The target is SsrA-binding protein from Psychrobacter arcticus, the partner of tmRNA in rescuing stalled ribosomes. The site is a set of strands rich in aromatic and aliphatic side chains, bordered by a helix and by loops that carry charged residues.

Target sequence: MSKKSKKPENQICANKKARHEYFIEETFEAGLSLQGWEVKAIRAGKMTITEAYIIFRNNEAFLFGAHIQPLLSSSTHVSPDSIRTRKLLLNRREIEKLFGAVNQKGYACVPLSCYWKNSLVKCQIGLALGKKQHDKRKTLKDRDWERDKQRGFKKDLD

The starting binder is a nanobody (VHH): EVQLVESGGGVVQPGGSLRLSCAASGFIGGNYPLSWVRQAPGKGPEWVSYIIQNPGPTRYADSVKGRFTISRDNSKNTLYLQMNSLRPEDTALYYCAKPFDMSDLENVDLSSQGTLVTVSS

Backbone model:
């Protein structure tokens, strides 16, 4: 047993925006492949995921758009990239399930939180469906887009 | 074998509107971002907007929020950018891309050649 003392303070960041915008149907726990400077920055609380998504490439899953702010003391790092795309560590069945849900069934796949578990960073990710909120910024823009976007294709994206 | 071809650029006065289109040839299915990127003269590439699924989540650079709208039509394999309230600082070469890393827009998985948008009187 390593450490259980970080609970509830073992949370690194949360994506409250996702829970507001989506209905979350199922969650998964993924590892996160990190560089050394990123681990140090995360220990200092320098990670945010509110603009991040999970994408898929070559049958692997990745955390796209997450921000980790480099520490000022990271003088030994050659070129820290704060928004690089980072590999998520999931088993193949999980990747296939997530990819199928996103590609064929209209789901989004979003990060919900990141936290420490056994001295490793873990990411809770969720299969999400957009909530129909009064946030109708589909508004005037959406009404003007009727001729080129059509409702029919929105299901194909998923 | 998959290519992206954009169109719709041109010259427009400040305050005007343009709609860019980006047609994909070949299969572009799945759950990855497609984005519009612009590069003003003498500057590096700047992402403008991306969409992962439609009508799903979209994101915009702060400089274009409220003025630009991205959308995606899978039945036509086409990505769109509606640009309203254009400003001279929006003048740039605009291209569509399939990025992998938002911080490395020069090494995307796929990109179009680009279409020039000039906003000037």
């Amino acid at each position: 047993m390593s450490k259980k003392s970080k609970k509830p303070e073992n949370q690194i960041c949360a994506n409250k925006k996702a829970r507001h915008e989506y209905f979350i149907e199922e969650t998964f726990e993924a590892g996160l492949s990190l560089q050394g400077w990123e681990v140090k920055a995360i220990r200092a609380g320098k990670m945010t995921i509110t603009e991040a998504y999970i994408i898929f490439r070559n049958n692997e899953a990745f955390l796209f758009g997450a921000h980790i702010q480099p520490l000022l003391s990271s003088s030994t790092h050659v070129s820290p990239d704060s928004i690089r795309t980072r590999k998520l560590l999931l088993n193949r069945r999980e990747i296939e399930k997530l990819f199928g849900a996103v590609n064929q069934k209209g789901y989004a796949c979003v990060p919900l939180s990141c936290y420490w578990k056994n001295s490793l960073v873990k990411c809770q990710i969720g299969l999400a469906l957009g909530k129909k909120q009064h946030d109708k910024r589909k508004t005037l823009k959406d009404r003007d887009w009727e001729r080129d976007k059509q409702r029919g294709f929105k299901k194909d994206l998923d | 074998e998959v290519q992206l071809v954009e169109s719709g650029g041109g010259v427009v006065q400040p305050g005007g509107s343009l709609r860019l289109s980006c047609a994909a040839s070949g299969f572009i299915g799945g759950n990855y971002p497609l984005s519009w990127v612009r590069q003003a003269p003498g500057k590096g590439p700047e992402w403008v907007s991306y969409i992962i699924q439609n009508p799903g989540p979209t994101r915009y650079a702060d400089s274009v929020k409220g003025r630009f709208t991205i959308s995606r039509d899978n039945s036509k394999n086409t990505l769109y950018l509606q640009m309203n309230s254009l400003r001279p600082e929006d003048t740039a070469l605009y291209y569509c891309a399939k990025p992998f890393d938002m911080s490395d827009l020069e090494n995307v998985d796929l990109s179009s050649q680009g279409t020039l948008v000039t906003v000037s009187s």

Numbering runs sequentially along each chain and follows no antibody scheme. All structures and binding effects described here come from computation, not experiment.

## Round 1: F100N

F100N sharply decreases predicted affinity. The binder's Phe100 lies against target Ile55, Arg57, Phe62 and Thr85, and its backbone hydrogen-bonds to Thr85. With asparagine, no reliable binding mode emerges, probably because a small amide cannot replace the ring's broad nonpolar surface. The starting sequence remains the working design.

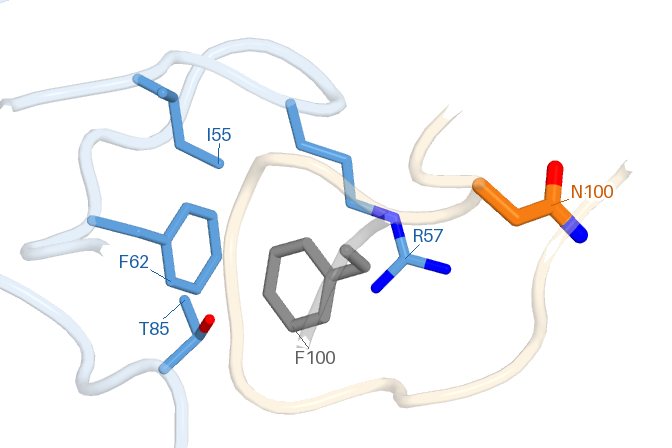
F100N is overlaid on the earlier pose, with the old side chain gray, the new one orange, and target Ile55, Arg57, Phe62 and Thr85 blue. Throughout, dashed lines are the polar contacts of just the one model drawn; the text counts only contacts that most of the models share.

## Round 2: G30L/P33F

Predicted affinity decreases greatly with G30L/P33F. Binder Gly30 originally grazes target Asn103, while Pro33 rests on target Phe64. The variant cannot be placed with confidence; either larger side chain might crowd the interface.

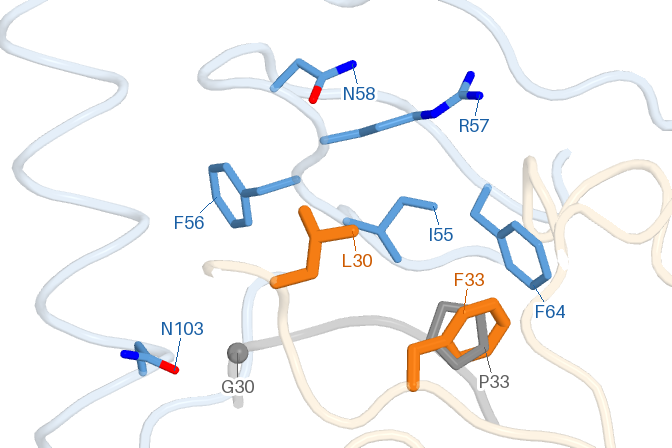
G30L/P33F is superimposed on the earlier pose near target Ile55, Phe64 and Asn103.

## Round 3: N31I/S103D

N31I/S103D brings a large decrease in predicted affinity. In the working design, Asn31 contacts target Val102 and Ser103 hydrogen-bonds to target Asp81. An aspartate could repel Asp81, but the new pose is uncertain and the isoleucine may also contribute.

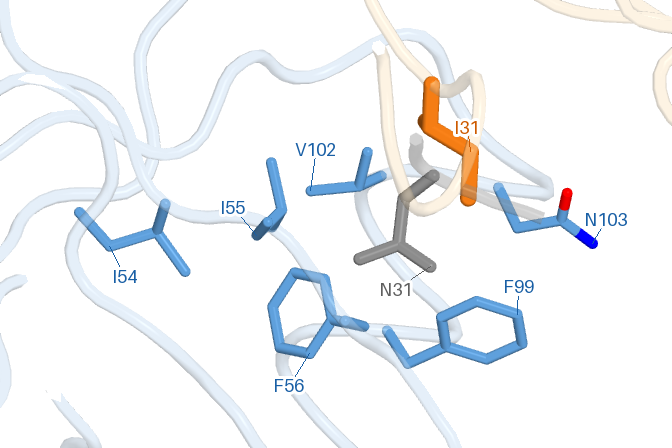
N31I is shown with target Ile54, Phe56 and Val102.

## Round 4: Y50I/R59L

With Y50I/R59L, predicted affinity decreases steeply. Binder Tyr50 packs against target Phe64, and binder Arg59 forms a salt bridge with target Glu51. The changes remove an aromatic ring and a complementary charge together, and either loss could explain why no convincing complex is predicted.

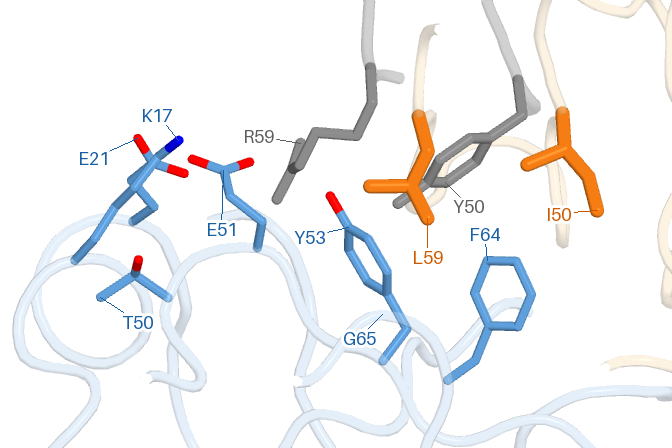
Y50I/R59L appears beside target Glu51, Tyr53 and Phe64.

## Round 5: P57F/F100Y

P57F/F100Y strongly decreases predicted affinity. Binder Pro57, which rests on target Tyr53, becomes much bulkier, while the ring beside target Ile55 and Phe62 acquires a hydroxyl that may be costly to bury. No dependable pose results, and the two effects cannot be separated.

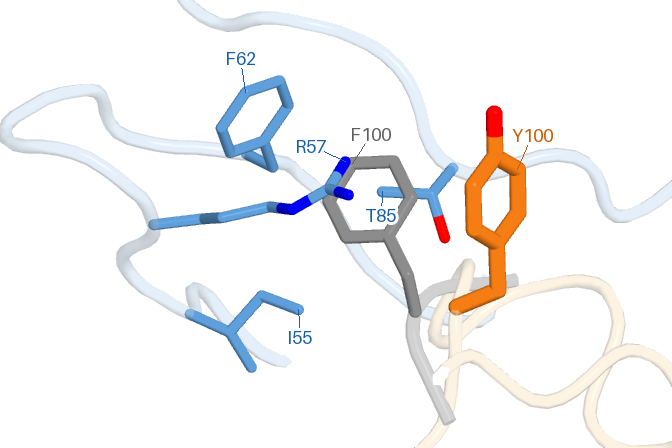
F100Y is laid onto the earlier pose among target Ile55, Arg57, Phe62 and Thr85.

## Round 6: F100S

A large decrease in predicted affinity follows F100S. Like asparagine, serine leaves the binder without a well-defined pose. Both single changes suggest that the interface depends on the phenyl ring packed against target Ile55, Arg57, Phe62 and Thr85.

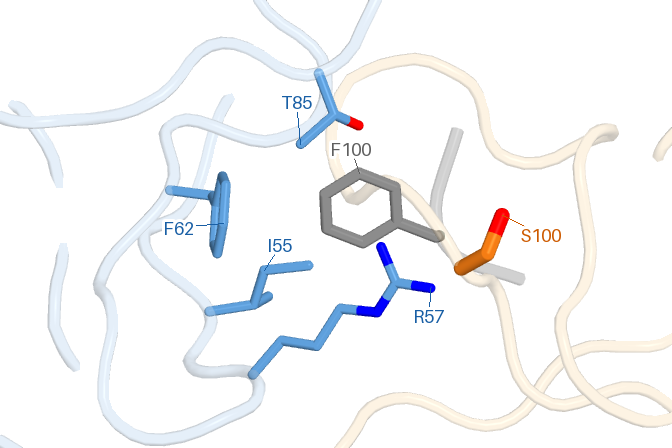
F100S is overlaid on the earlier pose with target Ile55, Arg57, Phe62 and Thr85.

## Round 7: Q53W/M102W

Predicted affinity decreases markedly with Q53W/M102W. Beforehand, binder Gln53 only brushes target Ala108, and Met102 lies on target Phe64. The variant's placement is unreliable, perhaps because one or both tryptophans are too large.

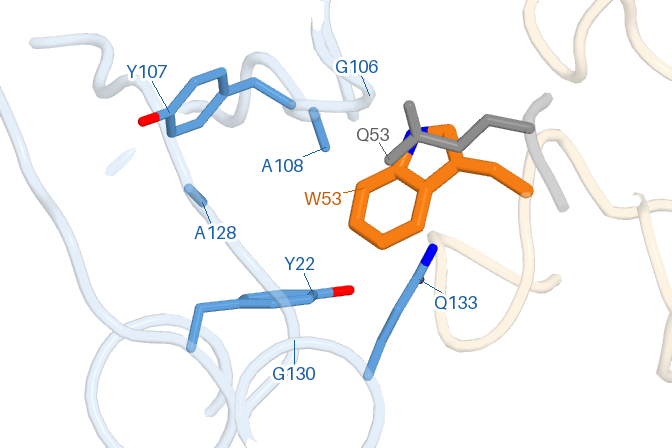
Q53W is shown near target Gly106, Tyr107 and Ala108.

## Round 8: M102P

M102P greatly increases predicted affinity. Binder Met102 packs against target Phe64; proline keeps that contact and adds target Ile83 as the pose shifts. Its compact ring plausibly suits this nonpolar patch, and its restricted backbone may steady the loop that carries the binder's Phe100. M102P enters the working design.

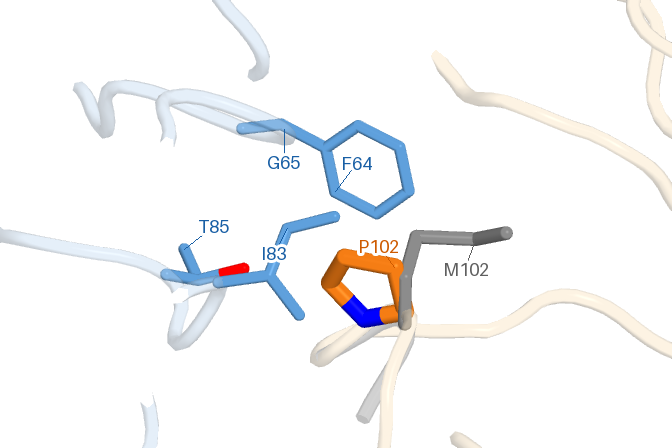
M102P appears with target Phe64, Gly65, Ile83 and Thr85.

## Round 9: G29L/P33V

G29L/P33V produces a steep decrease in predicted affinity. Binder Gly29 lightly touches target Asn103, whereas leucine finds no lasting partner. Binder Pro33 now contacts target Ile55 and Phe64, and valine keeps only Ile55.

The pose shifts, bringing binder Pro55 onto target Ala108 but separating binder Asn31, Phe100 and Asp101 from target Val102, Ile55 and Arg84, respectively. These losses may outweigh the gain. The pair is discarded.

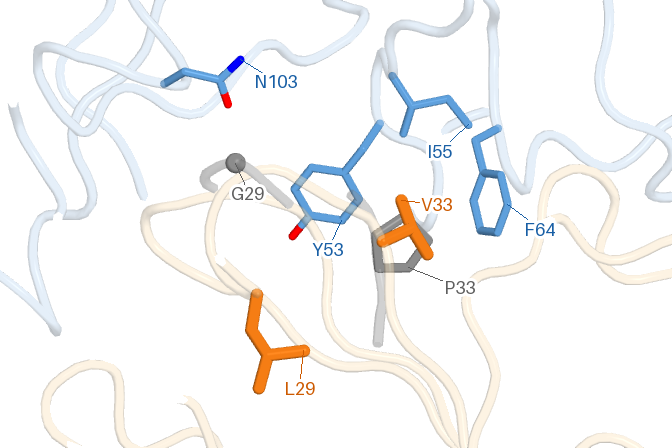
G29L/P33V is drawn with target Tyr53, Ile55, Phe64 and Asn103.

## Round 10: P33L/Q53G

With P33L/Q53G, predicted affinity decreases sharply. The working design's Gln53 hydrogen-bonds to the backbone of target Tyr107 and touches Ala108. Glycine has no side chain to do this, and leucine may fit poorly against target Ile55 and Phe64. There is no trustworthy pose to decide between these explanations.

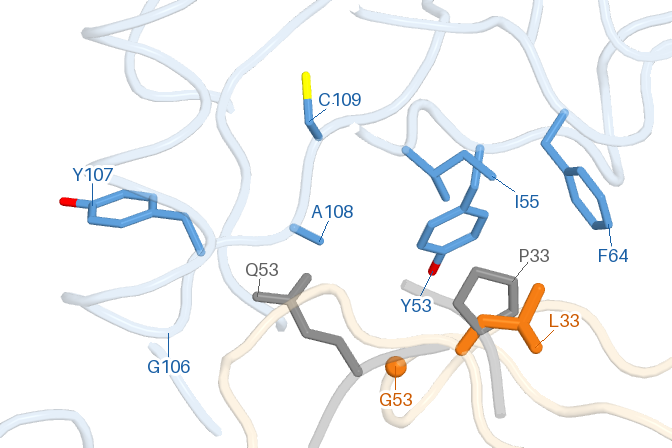
P33L/Q53G is shown with target Ile55, Phe64, Tyr107 and Ala108.

## Round 11: P33V/P57V

Predicted affinity increases greatly with P33V/P57V. Binder Val33 retains target Phe64 but gives up Ile55. Binder Pro57 only skims target Tyr22 at this stage, whereas Val57 packs against target Tyr53.

In the shifted pose, binder Asn31 leaves target Val102 and gains a backbone-to-backbone hydrogen bond with Phe56. Binder Asn54 bonds to the backbone of target Tyr107, and binder Pro55 meets target Tyr53. Replacing the prolines may let the loops settle closer. Since P33V also appears in the unfavorable round 9, the credit belongs to the pair, and both changes are carried forward.

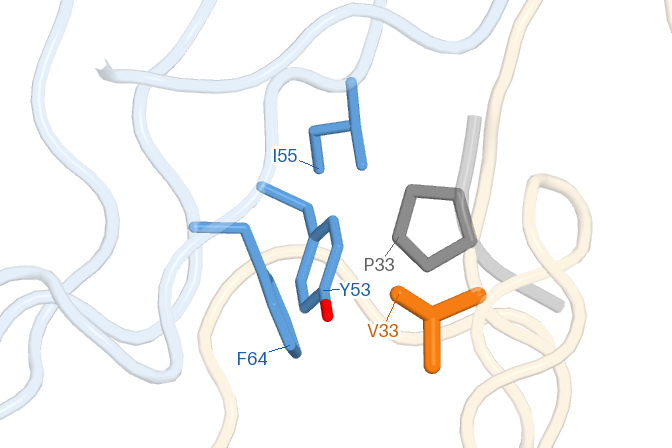
P33V appears beside target Tyr53, Ile55 and Phe64.

## Round 12: Q53R/F100Y

Q53R/F100Y causes a large decrease in predicted affinity. Binder Gln53 has no steady contact by now; in a different pose, arginine pairs with target Glu51 but approaches the like-charged Lys17. Binder Tyr100 lies on target Tyr53, Ile55 and Val102, with hydrogen bonds to Tyr53 and Ile54, abandoning Arg57, Phe62 and Thr85. The new contacts apparently do not compensate for the original arrangement.

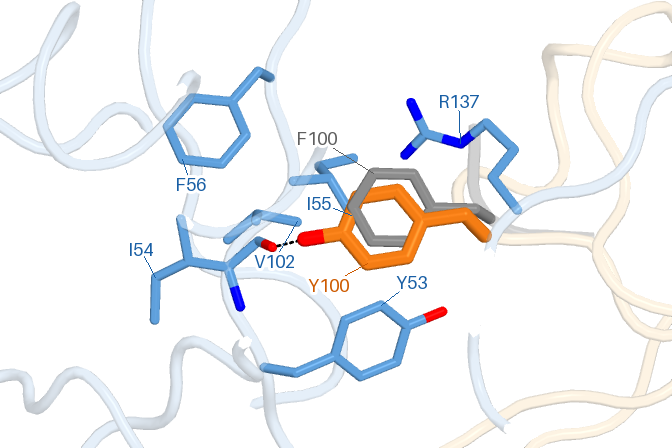
F100Y is shown near target Tyr53, Ile54, Ile55 and Val102, with the old binder laid onto the new pose.

## Round 13: V33W

Predicted affinity decreases strongly with V33W. Binder Val33 sits against target Phe64, and tryptophan yields no reliable complex. This single change suggests limited room, consistent with the earlier pairs containing phenylalanine or leucine here.

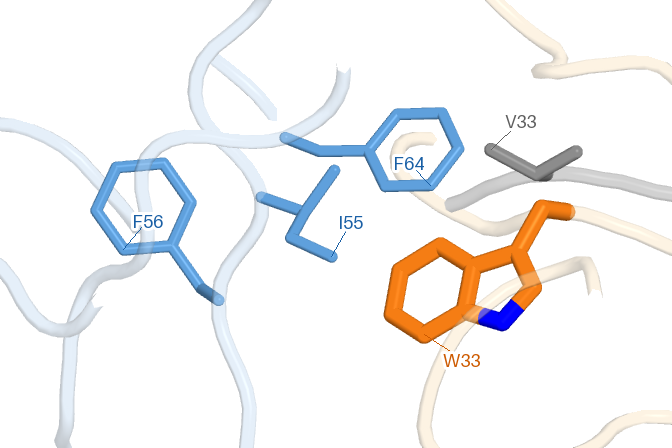
V33W is drawn with target Ile55, Phe56 and Phe64.

## Round 14: N31P

N31P decreases predicted affinity by a wide margin. Binder Asn31 hydrogen-bonds to the backbones of target Ile54 and Phe56 and rests against Phe56. Proline instead meets target Tyr22, Tyr53 and Val110 in a different pose. Lacking both a backbone NH and a side-chain amide, it probably cannot sustain the pairing with the target strand.

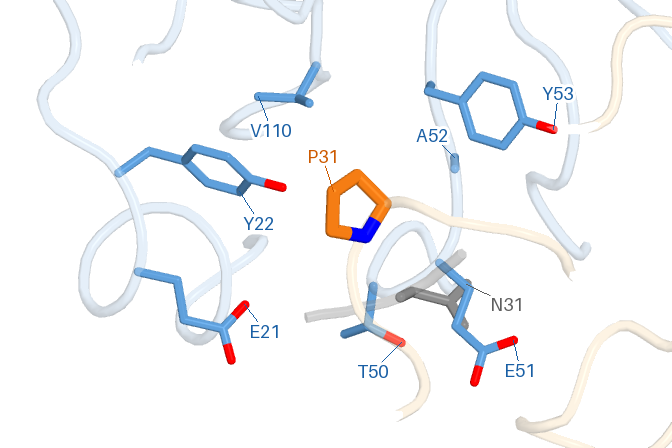
N31P appears near target Tyr22, Tyr53 and Val110, with the old binder superimposed on the new pose.

## Round 15: N31D/D109G

A steep decrease in predicted affinity accompanies N31D/D109G. Aspartate lacks the side-chain donor that binder Asn31 can offer to the backbone of target Ile54. Glycine removes the salt bridge from binder Asp109 to target Arg57. Either loss might account for the poorly defined pose.

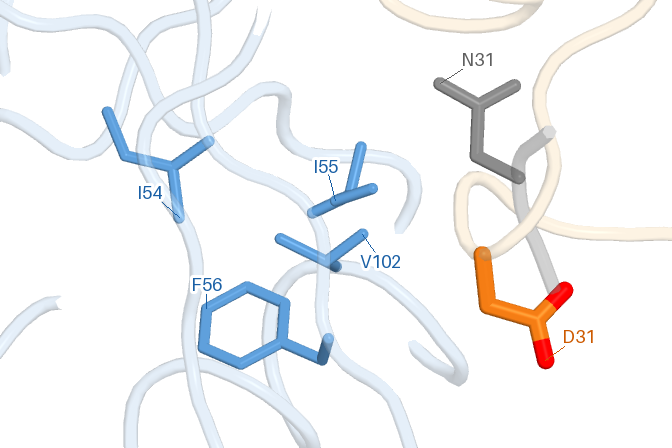
N31D is shown beside target Ile54, Ile55, Phe56 and Val102.

## Round 16: G30N/V57Y

G30N/V57Y markedly decreases predicted affinity. The backbone of binder Gly30 hydrogen-bonds to target Asn103, but asparagine makes no persistent contact. Tyrosine keeps valine's partner, target Tyr53, and also reaches Tyr22 and Val110.

As the pose shifts, binder Asn31, Tyr50 and Pro99 gain contacts with target Val102, Glu51 and Phe64, respectively. However, binder Ile52 leaves Phe64, and the hydrogen bonds from binder Asn31 and Asn54 to target Phe56 and Tyr107 break. The added packing seems a poor exchange for these bonds.

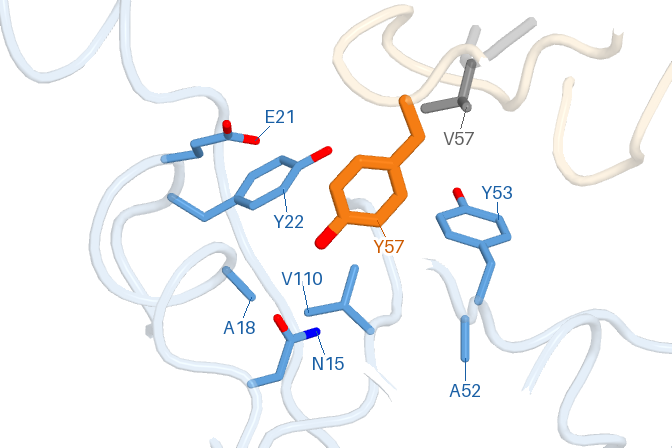
V57Y is drawn among target Tyr22, Tyr53 and Val110.

## Round 17: G29I/P102L

With G29I/P102L, predicted affinity decreases greatly. Isoleucine loses binder Gly29's faint contacts with target Phe99 and Asn103. Leucine touches target Phe64 and Ile83 as proline does, though in a different pose. These contacts alone do not explain the result.

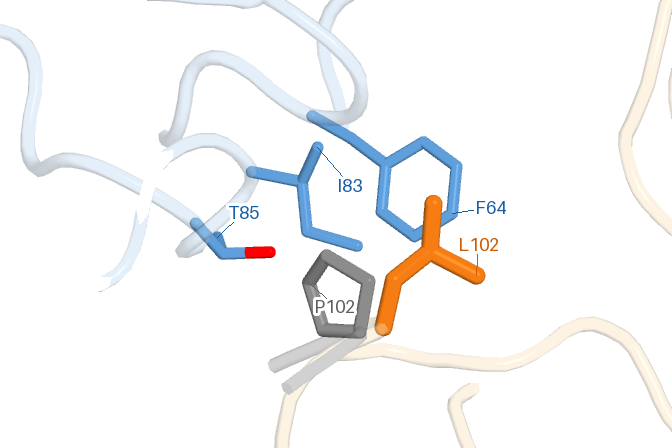
P102L appears with target Phe64, Ile83 and Thr85.

## The resulting design

The best design overall is the working design from round 11, P33V/P57V/M102P, whose predicted affinity is far above that of the starting nanobody.

Its sequence is: EVQLVESGGGVVQPGGSLRLSCAASGFIGGNYVLSWVRQAPGKGPEWVSYIIQNPGVTRYADSVKGRFTISRDNSKNTLYLQMNSLRPEDTALYYCAKPFDPSDLENVDLSSQGTLVTVSS

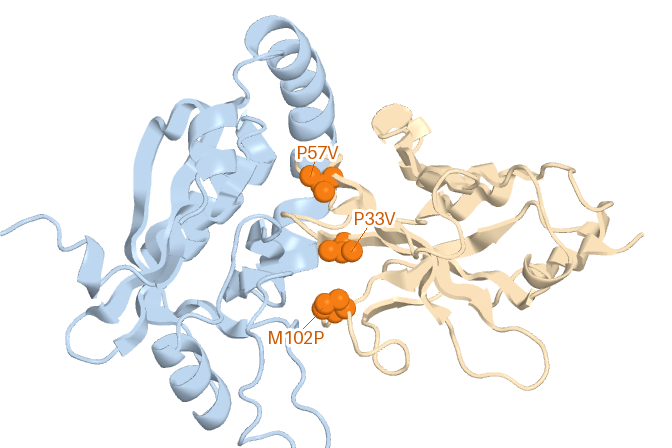
The whole complex shows the target in pale blue and the binder in pale orange, with the P33V/P57V/M102P side chains as orange spheres.

The predictions favor a binder with phenylalanine at 100, set against target Ile55, Arg57, Phe62 and Thr85. They also favor compact nonpolar side chains: proline at 102 against target Phe64 and Ile83, and valines together at 33 and 57 against target Phe64 and Tyr53. Binder Tyr50, Ile52 and Pro55 complete this packing.

Around it, the favored design hydrogen-bonds through Gly30 to target Asn103, through Asn31 to target Ile54 and Phe56, through Asn54 to target Tyr107, and through Ser103 to target Asp81. Binder Arg59 and Asp109 complement target Glu51 and Arg57. Of these binder positions, only 31 is tested alone.

The clearest things to avoid in the binder are small polar residues at 100, tryptophan at 33 and proline at 31. With less certainty, because the changes come in pairs, the predictions also disfavor tyrosine at 100, replacing the glycines at 29 and 30, aromatic bulk at 57 or 102, and removing the salt bridges.